# Reshaping a minibinder against a bacterial repeat protein

The target is a tetratricopeptide repeat protein from Acinetobacter baumannii, possibly a single domain of it. Its binding site is mostly helical, a hydrophobic patch bordered by polar and charged side chains. Every structure and outcome here is a computational prediction, and none comes from an assay.

Target sequence: TNITKALDTFSELSKKDNRVALNFLGRMYKDGVGVKQDNNKAFNLFNRAALLGDLSAQFNLGNKYFNGEGTPLDYEKAAYWYNKAIINGKDGDAAKILAGMYYEGRGVEKNINKSIELLQIAADQGDQEAAQNIEIIKRECGC

Starting binder: MSREERRERIKLMVKAALKALEEVSKEMGPEEVKKLKEVLIFYLIHATPPELREDVEEIIEELR

Predicted complex (target, then binder):
């Protein structure tokens, strides 16, 4: 089985609003796998998949807003989609990024306690860096 | 990132993809599920950098 078969299958199922296919087709355009890299197409596909509830696409859409890839940079929208991925699927990577955003007040109002809560989600999944960051923040802030 | 941490993150990614496949399979016919599963597994293996492909293959076999 080759990458052309994957492209054809994901494309066919994406036309039927299959959220898994939409997410993976978006990843193909993001990374230029089997197609020429195209951030605009990746954004559109991730957006459609995220609205249909695909957890990975919600994280990927957050990243697109965070980095301004295929859409203007928008930290408020990035925070929104990271939060959706966390609420719906406890996405540890989204939790770490959103925790940093709350720590700095980027796109959200600064909130150290919220940052710690989010880091705990990643730490509970075995993320050692998140666990260490919780300890550091608590020591420095007296929280 | 250590090889152990990278392998664990790959395992979480693969688990999430297979869970998402299971959820959408309730809305699909068996032929479409089989087709999507085949290409999803192929994509997961071949979209991974070459140095990590053995890890992805092992994790997919572990989760079968």
């Amino acid at each position: 089985t080759n990458i052309t078969k994957a492209l054809d299958t994901f494309s066919e199922l994406s036309k039927k609003d299959n959220r898994v296919a939409l997410n993976f087709l978006g990843r193909m355009y993001k990374d230029g796998v089997g197609v020429k890299q195209d951030n605009n197409k990746a954004f559109n596909l991730f957006n459609r998949a995220a609205l249909l509830g695909d957890l990975s696409a919600q994280f990927n859409l957050g990243n697109k807003y965070f980095n301004g890839e295929g859409t203007p940079l928008d930290y408020e929208k990035a925070a929104y989609w990271y939060n959706k991925a966390i609420i719906n699927g406890k996405d540890g990577d989204a939790a770490k990024i959103l925790a940093g955003m709350y720590y700095e007040g980027r796109g959200v109002e600064k909130n150290i306690n919220k940052s710690i809560e989010l880091l705990q989600i990643a730490a509970d999944q075995g993320d050692q860096e998140a666990a260490q960051n919780i300890e550091i923040i608590k020591r420095e802030c007296g929280c | 990132m250590s090889r152990e941490e990278r392998r664990e993150r790959i395992k979480l990614m693969v688990k999430a993809a297979l869970k998402a496949l299971e959820e959408v399979s309730k809305e699909m016919g068996p032929e479409e599920v089989k087709k999507l599963k085949e290409v999803l597994i192929f994509y997961l293996i071949h979209a991974t950098p070459p140095e990590l492909r053995e890890d992805v293959e092992e994790i997919i076999e572990e989760l079968r």

The 64-residue minibinder meets the site with its first two helices. Each mutant is built from, and compared with, the best design so far, called the current lead. All swaps are in the binder.

## The middle of helix 2

With L to I at position 40, predicted binding appears greatly enhanced. The original leucine rests against target F24, while isoleucine reaches both F24 and F10. The two are equally hydrophobic, so the branch nearer the backbone probably just fits these rings better. This mutant becomes the current lead.

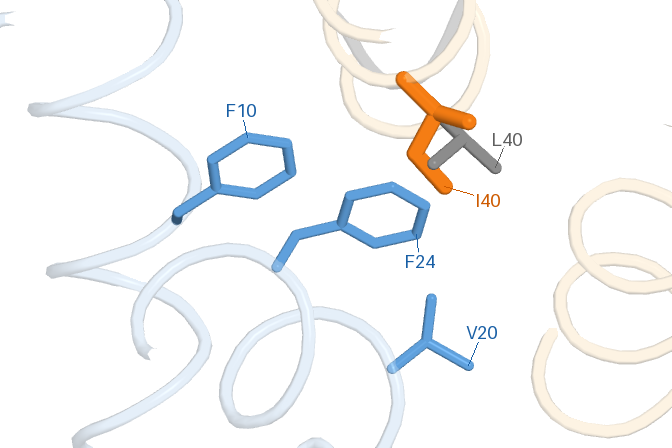
L to I at position 40 beside target F10, V20 and F24, with the old side chain gray, the new one orange and target residues blue. Here and below, any dashes link polar atoms that lie close in one sampled model; the description keeps to bonds found in a majority of the models.

Per the model, K to Q at position 35 leaves affinity about the same. Lysine lies against target T9 and forms a salt bridge with E12. Glutamine gives up that bridge but hydrogen-bonds to T9, perhaps an even trade. The lead keeps K35.

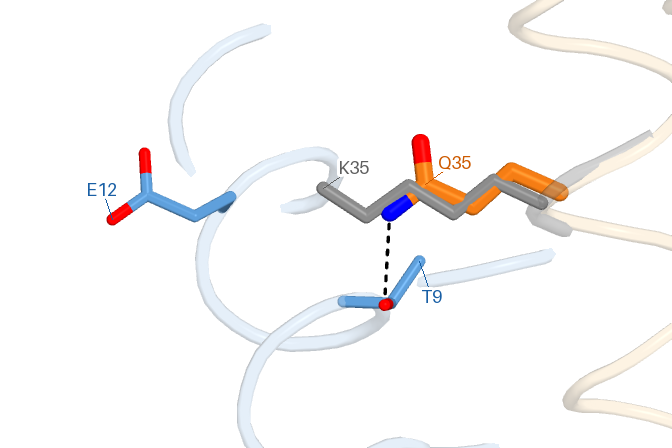
K to Q at position 35, with target T9 and E12.

Consider I to Q at position 40. It badly hurts predicted binding. Isoleucine sits against target F10 and F24, but with glutamine the binder cannot be placed reliably. A polar amide is probably costly to bury between aromatic rings, and I40 stays.

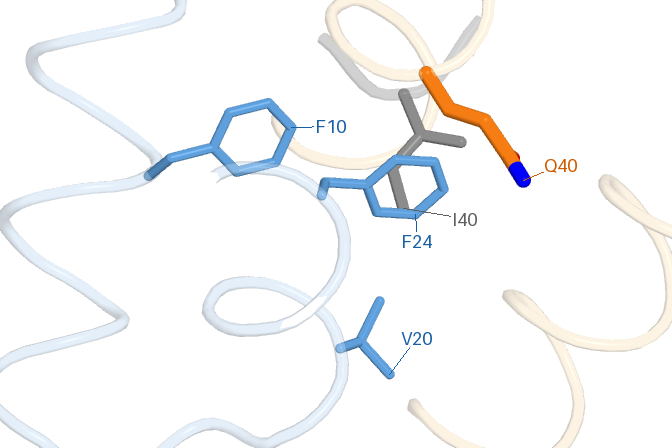
I to Q at position 40, with target F10, V20 and F24.

The mutant with I to K at position 40 is expected to bind far less tightly than the current lead. No dependable arrangement emerges, plausibly because target F10 and F24 offer a charged amine no partner. The swap is dropped.

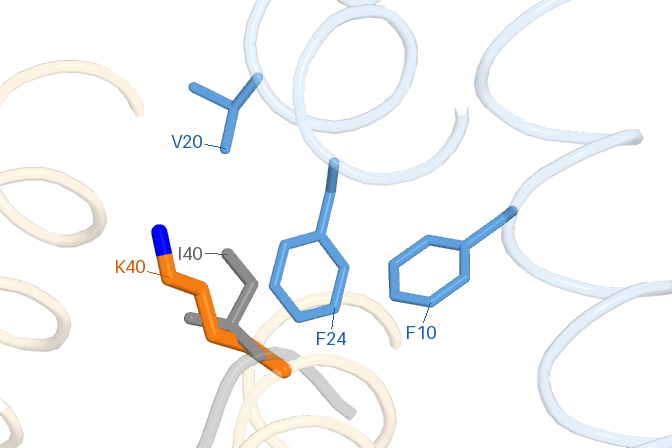
I to K at position 40, with target F10, V20 and F24.

## The loop after helix 2

With T to Y at position 48, modelled binding appears enhanced. Neither side chain touches the target consistently, so the contacts do not explain the gain. Y48 joins I40 in the current lead.

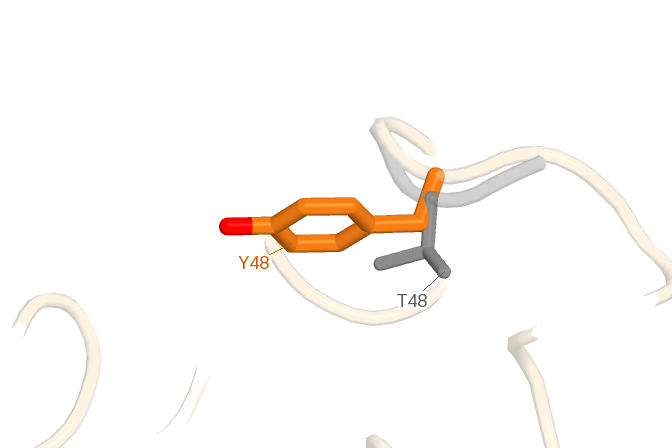
T to Y at position 48, with no target residue near enough to draw.

## The edges of the site

Per the model, E to I at position 23 together with E to Y at position 32 probably lowers affinity sharply. Binder E23 only grazes target R19, whereas E32 forms a salt bridge with target K16. The mutant's placement is uncertain. Removing acids beside basic residues may be the cost, but the swaps cannot be judged separately, and neither is kept.

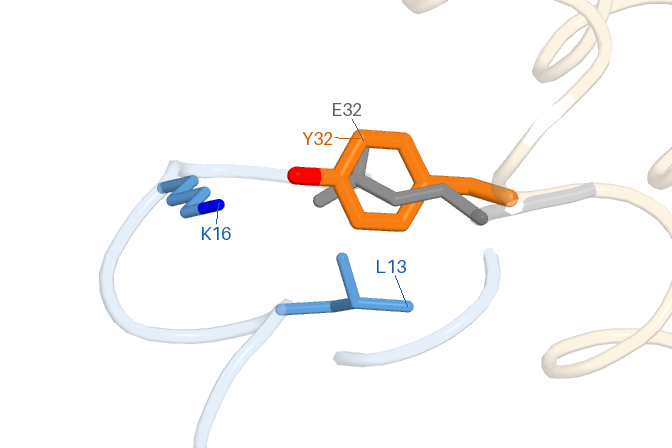
E to Y at position 32, laid onto the earlier design's pose, with target L13 and K16.

Now take E to N at position 32 with I to L at position 40. The pair severely hurts predicted binding, and no trustworthy complex forms. Asparagine cannot make a salt bridge with target K16, and leucine undoes the earlier gain against F10. That reversal alone could explain a large loss, so asparagine's share is unknown. The lead stands.

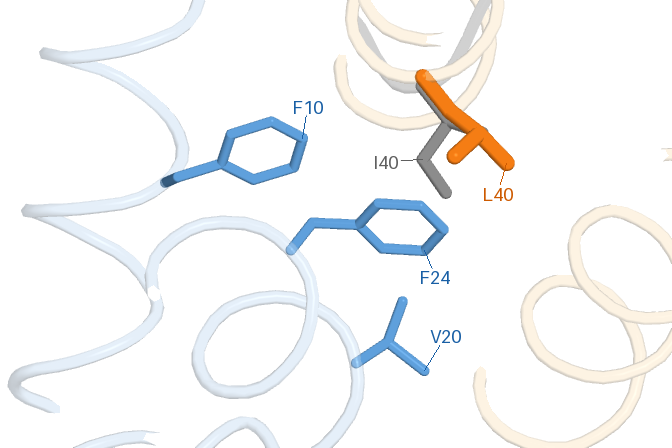
I to L at position 40, with target F10, V20 and F24.

The mutant with A to R at position 20 and H to R at position 46 is predicted to bind much less tightly. Alanine skims target V20 and D54, and arginine extends that faint contact to L55 and S56 without forming a salt bridge. Histidine nestles against target I3 and V33, whereas its replacement only brushes I3.

Elsewhere, binder F42 gains target A6, binder Y43 hydrogen-bonds to target D31, and binder K35 leaves target T9. Long, charged side chains may fit poorly at one or both positions, and both swaps are discarded.

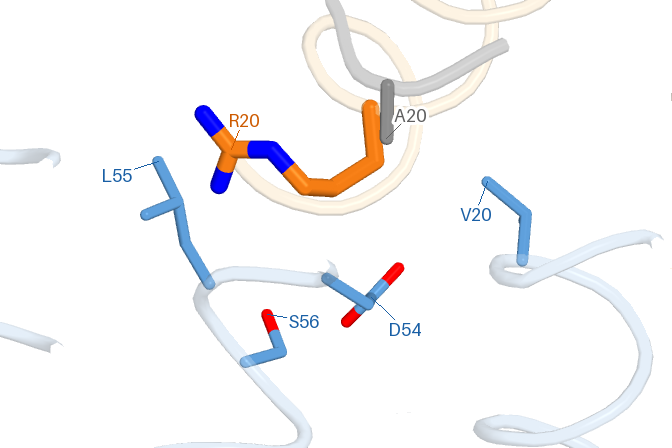
A to R at position 20, with target V20, D54, L55 and S56.

With V to R at position 24, computed binding appears diminished. Valine leans on target R19 and V20. Arginine keeps V20 but brings a positive charge close to R19, which likely repels it. Binder M28 gains target V20, while binder E32 trades its salt bridge with target K16 for contact with L13 and a hydrogen bond to N18. The lead keeps valine.

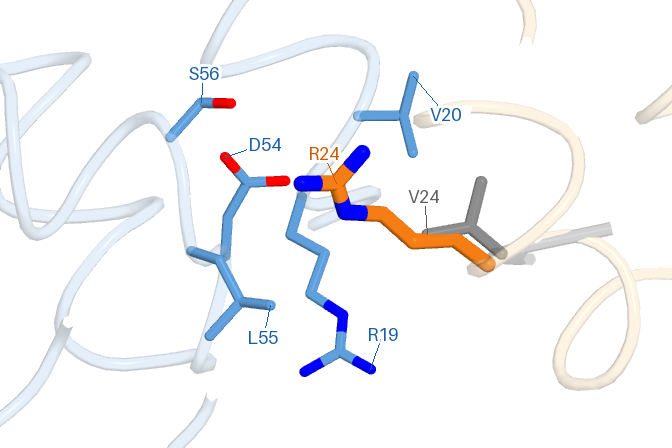
V to R at position 24, the old binder laid onto the new pose, with target R19, V20, D54, L55 and S56.

## Along the face of helix 2

Per the model, Y to G at position 43 probably lowers affinity drastically. Tyrosine lies among target F10, F24, R27, M28 and V33, and without it the binder finds no convincing position. Glycine presumably leaves this pocket empty and may loosen the helix too. Y43 stays.

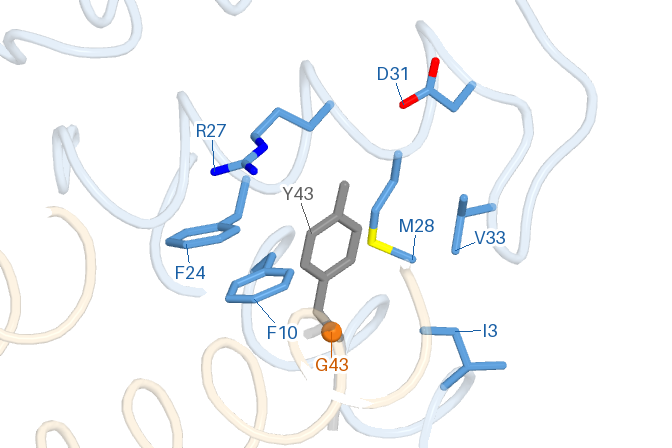
Y to G at position 43, laid onto the earlier design's pose, amid target residues including F10, F24, R27, M28 and V33.

Next comes E to L at position 32 with K to R at position 35. Together they greatly hurt predicted binding. Leucine touches target L13 but forfeits the salt bridge to K16. Arginine keeps lysine's contact with target T9, adding a hydrogen bond there and a bridge to E12. Meanwhile, binder Y43 slips off target F10. The new contacts apparently cannot offset those lost, and neither swap is kept.

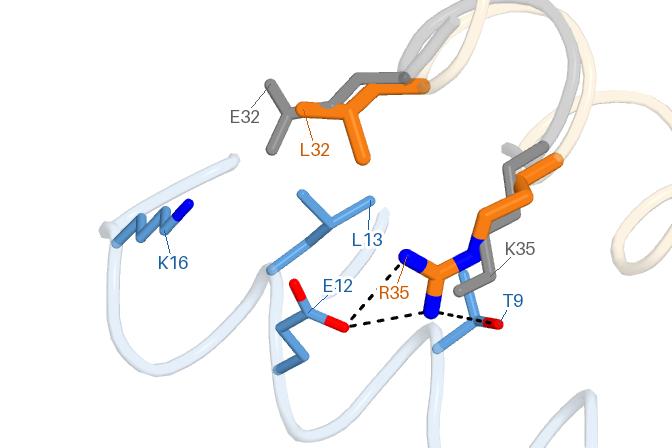
K to R at position 35 and E to L at position 32, with target T9, E12, L13 and K16.

The mutant with E to M at position 32 and L to R at position 36 is expected to bind far less tightly. Its geometry is unresolved. Methionine cannot pair with the charge of target K16, and arginine puts a charge where leucine met target F10 and L13. Either could be responsible, and the lead is unchanged.

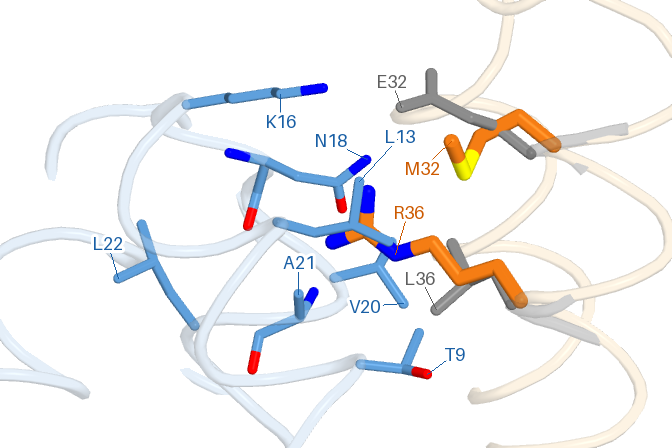
L to R at position 36 and E to M at position 32, laid onto the earlier design's pose, near target residues including L13, K16 and V20.

With Y to H at position 43, predicted binding appears greatly diminished, and the binder has no reliable placement. Histidine is aromatic but smaller and more polar, so it probably cannot span the pocket from target F10 to V33 as tyrosine does. It is set aside.

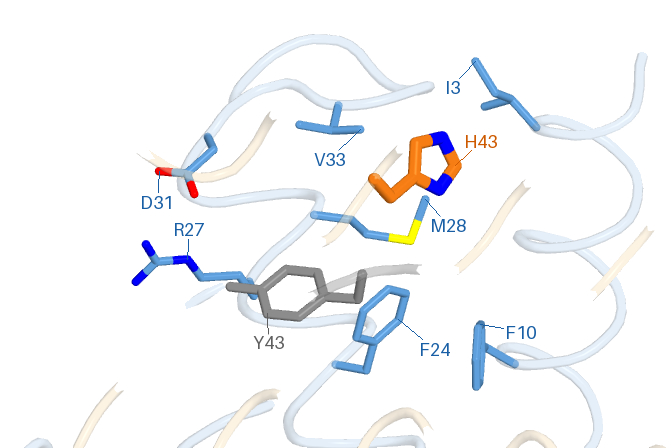
Y to H at position 43, amid target residues including F10, F24, R27, M28 and V33.

Per the model, A to P at position 20 with L to N at position 36 probably lowers affinity steeply. How this mutant docks is unclear. Proline may kink helix 1 where alanine skimmed target V20 and D54, while asparagine offers target F10 and L13 a polar group in place of leucine. The effects are inseparable, and both swaps are dropped.

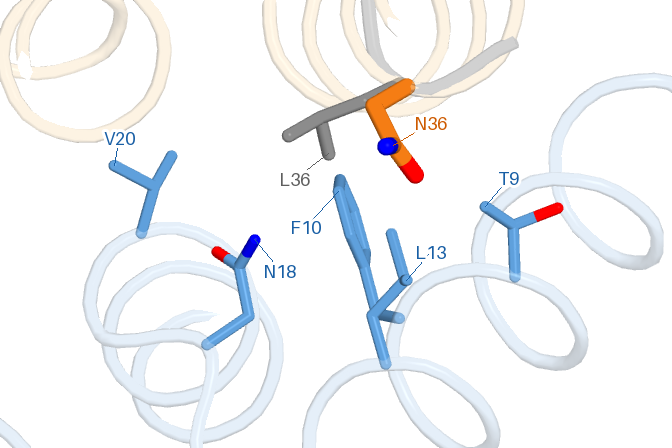
L to N at position 36, laid onto the earlier design's pose, with target T9, F10, L13, N18 and V20.

Turn to Y to D at position 43. It badly hurts predicted binding, leaving no credible complex. Although target R27 is nearby, a short acid likely cannot replace the ring's contacts with F10, F24 and M28. The lead retains tyrosine.

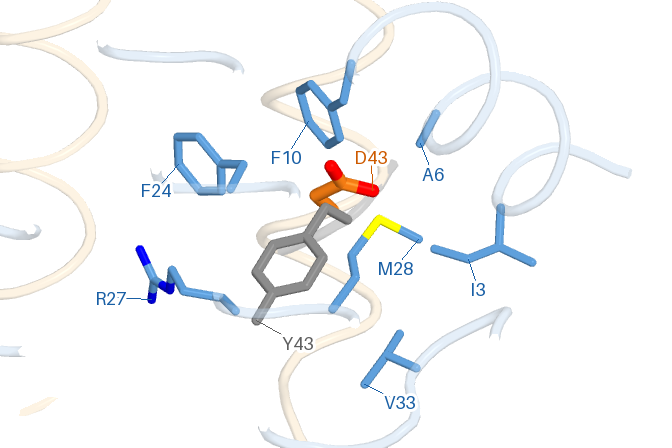
Y to D at position 43, amid target residues including F10, F24, R27, M28 and V33.

## Across both helices

The mutant with A to K at position 16 and V to A at position 39 is predicted to bind more tightly than the current lead. Position 16, previously without a lasting contact, now forms a salt bridge with target D91. At position 39, alanine touches target A6, T9 and F10, just as valine did.

Binder Y43 also gains a hydrogen bond to target R27, while binder K35 leaves target T9. The new charge pair, the smaller side chain or both may be helping. Both swaps are carried forward.

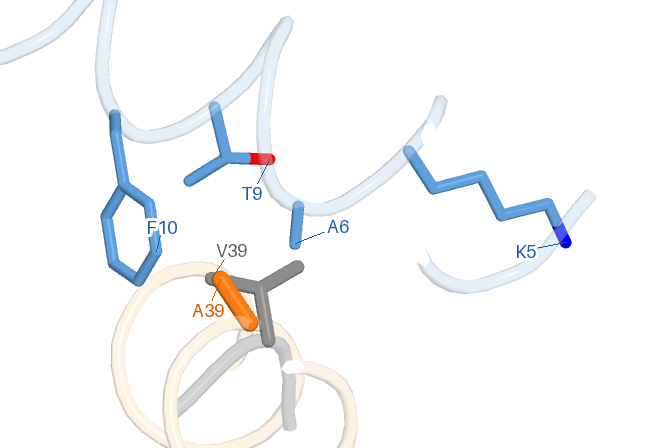
V to A at position 39, with target K5, A6, T9 and F10.

## What this target wants

This last mutant is the best design overall, differing from the start by K16, A39, I40 and Y48. Its predicted binding is far better than the starting binder's, and its interface is modelled with confidence.

Final binder: MSREERRERIKLMVKKALKALEEVSKEMGPEEVKKLKEAIIFYLIHAYPPELREDVEEIIEELR

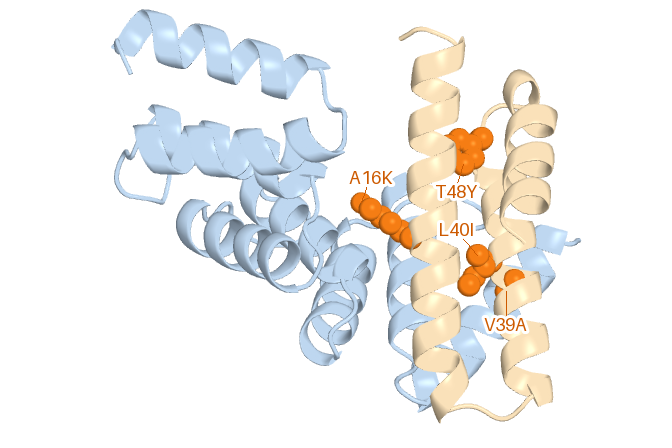
The final complex, with the target pale blue, the binder pale orange and side chains that differ from the start as orange spheres.

The predictions favor a well-fitted hydrophobic center on target F10 and F24. The clearest preferences are isoleucine at binder position 40 and the large tyrosine ring at 43. Binder L36, a small residue at 39, V24 and H46 extend that surface, though of these only position 24 is tested alone.

Around the center, the favored design pairs opposite charges: binder R9 with target D93, binder K16 with target D91, binder E27 with target R19, and binder E32 with target K16. Every mutant that replaces E32 fares far worse, but each carries a second swap. Position 35 accepts lysine or glutamine, and tyrosine is favored at 48 for reasons the contacts do not reveal.

The predictions argue against polar or charged side chains at position 40, smaller ones at 43, and a positive charge at 24, beside target R19.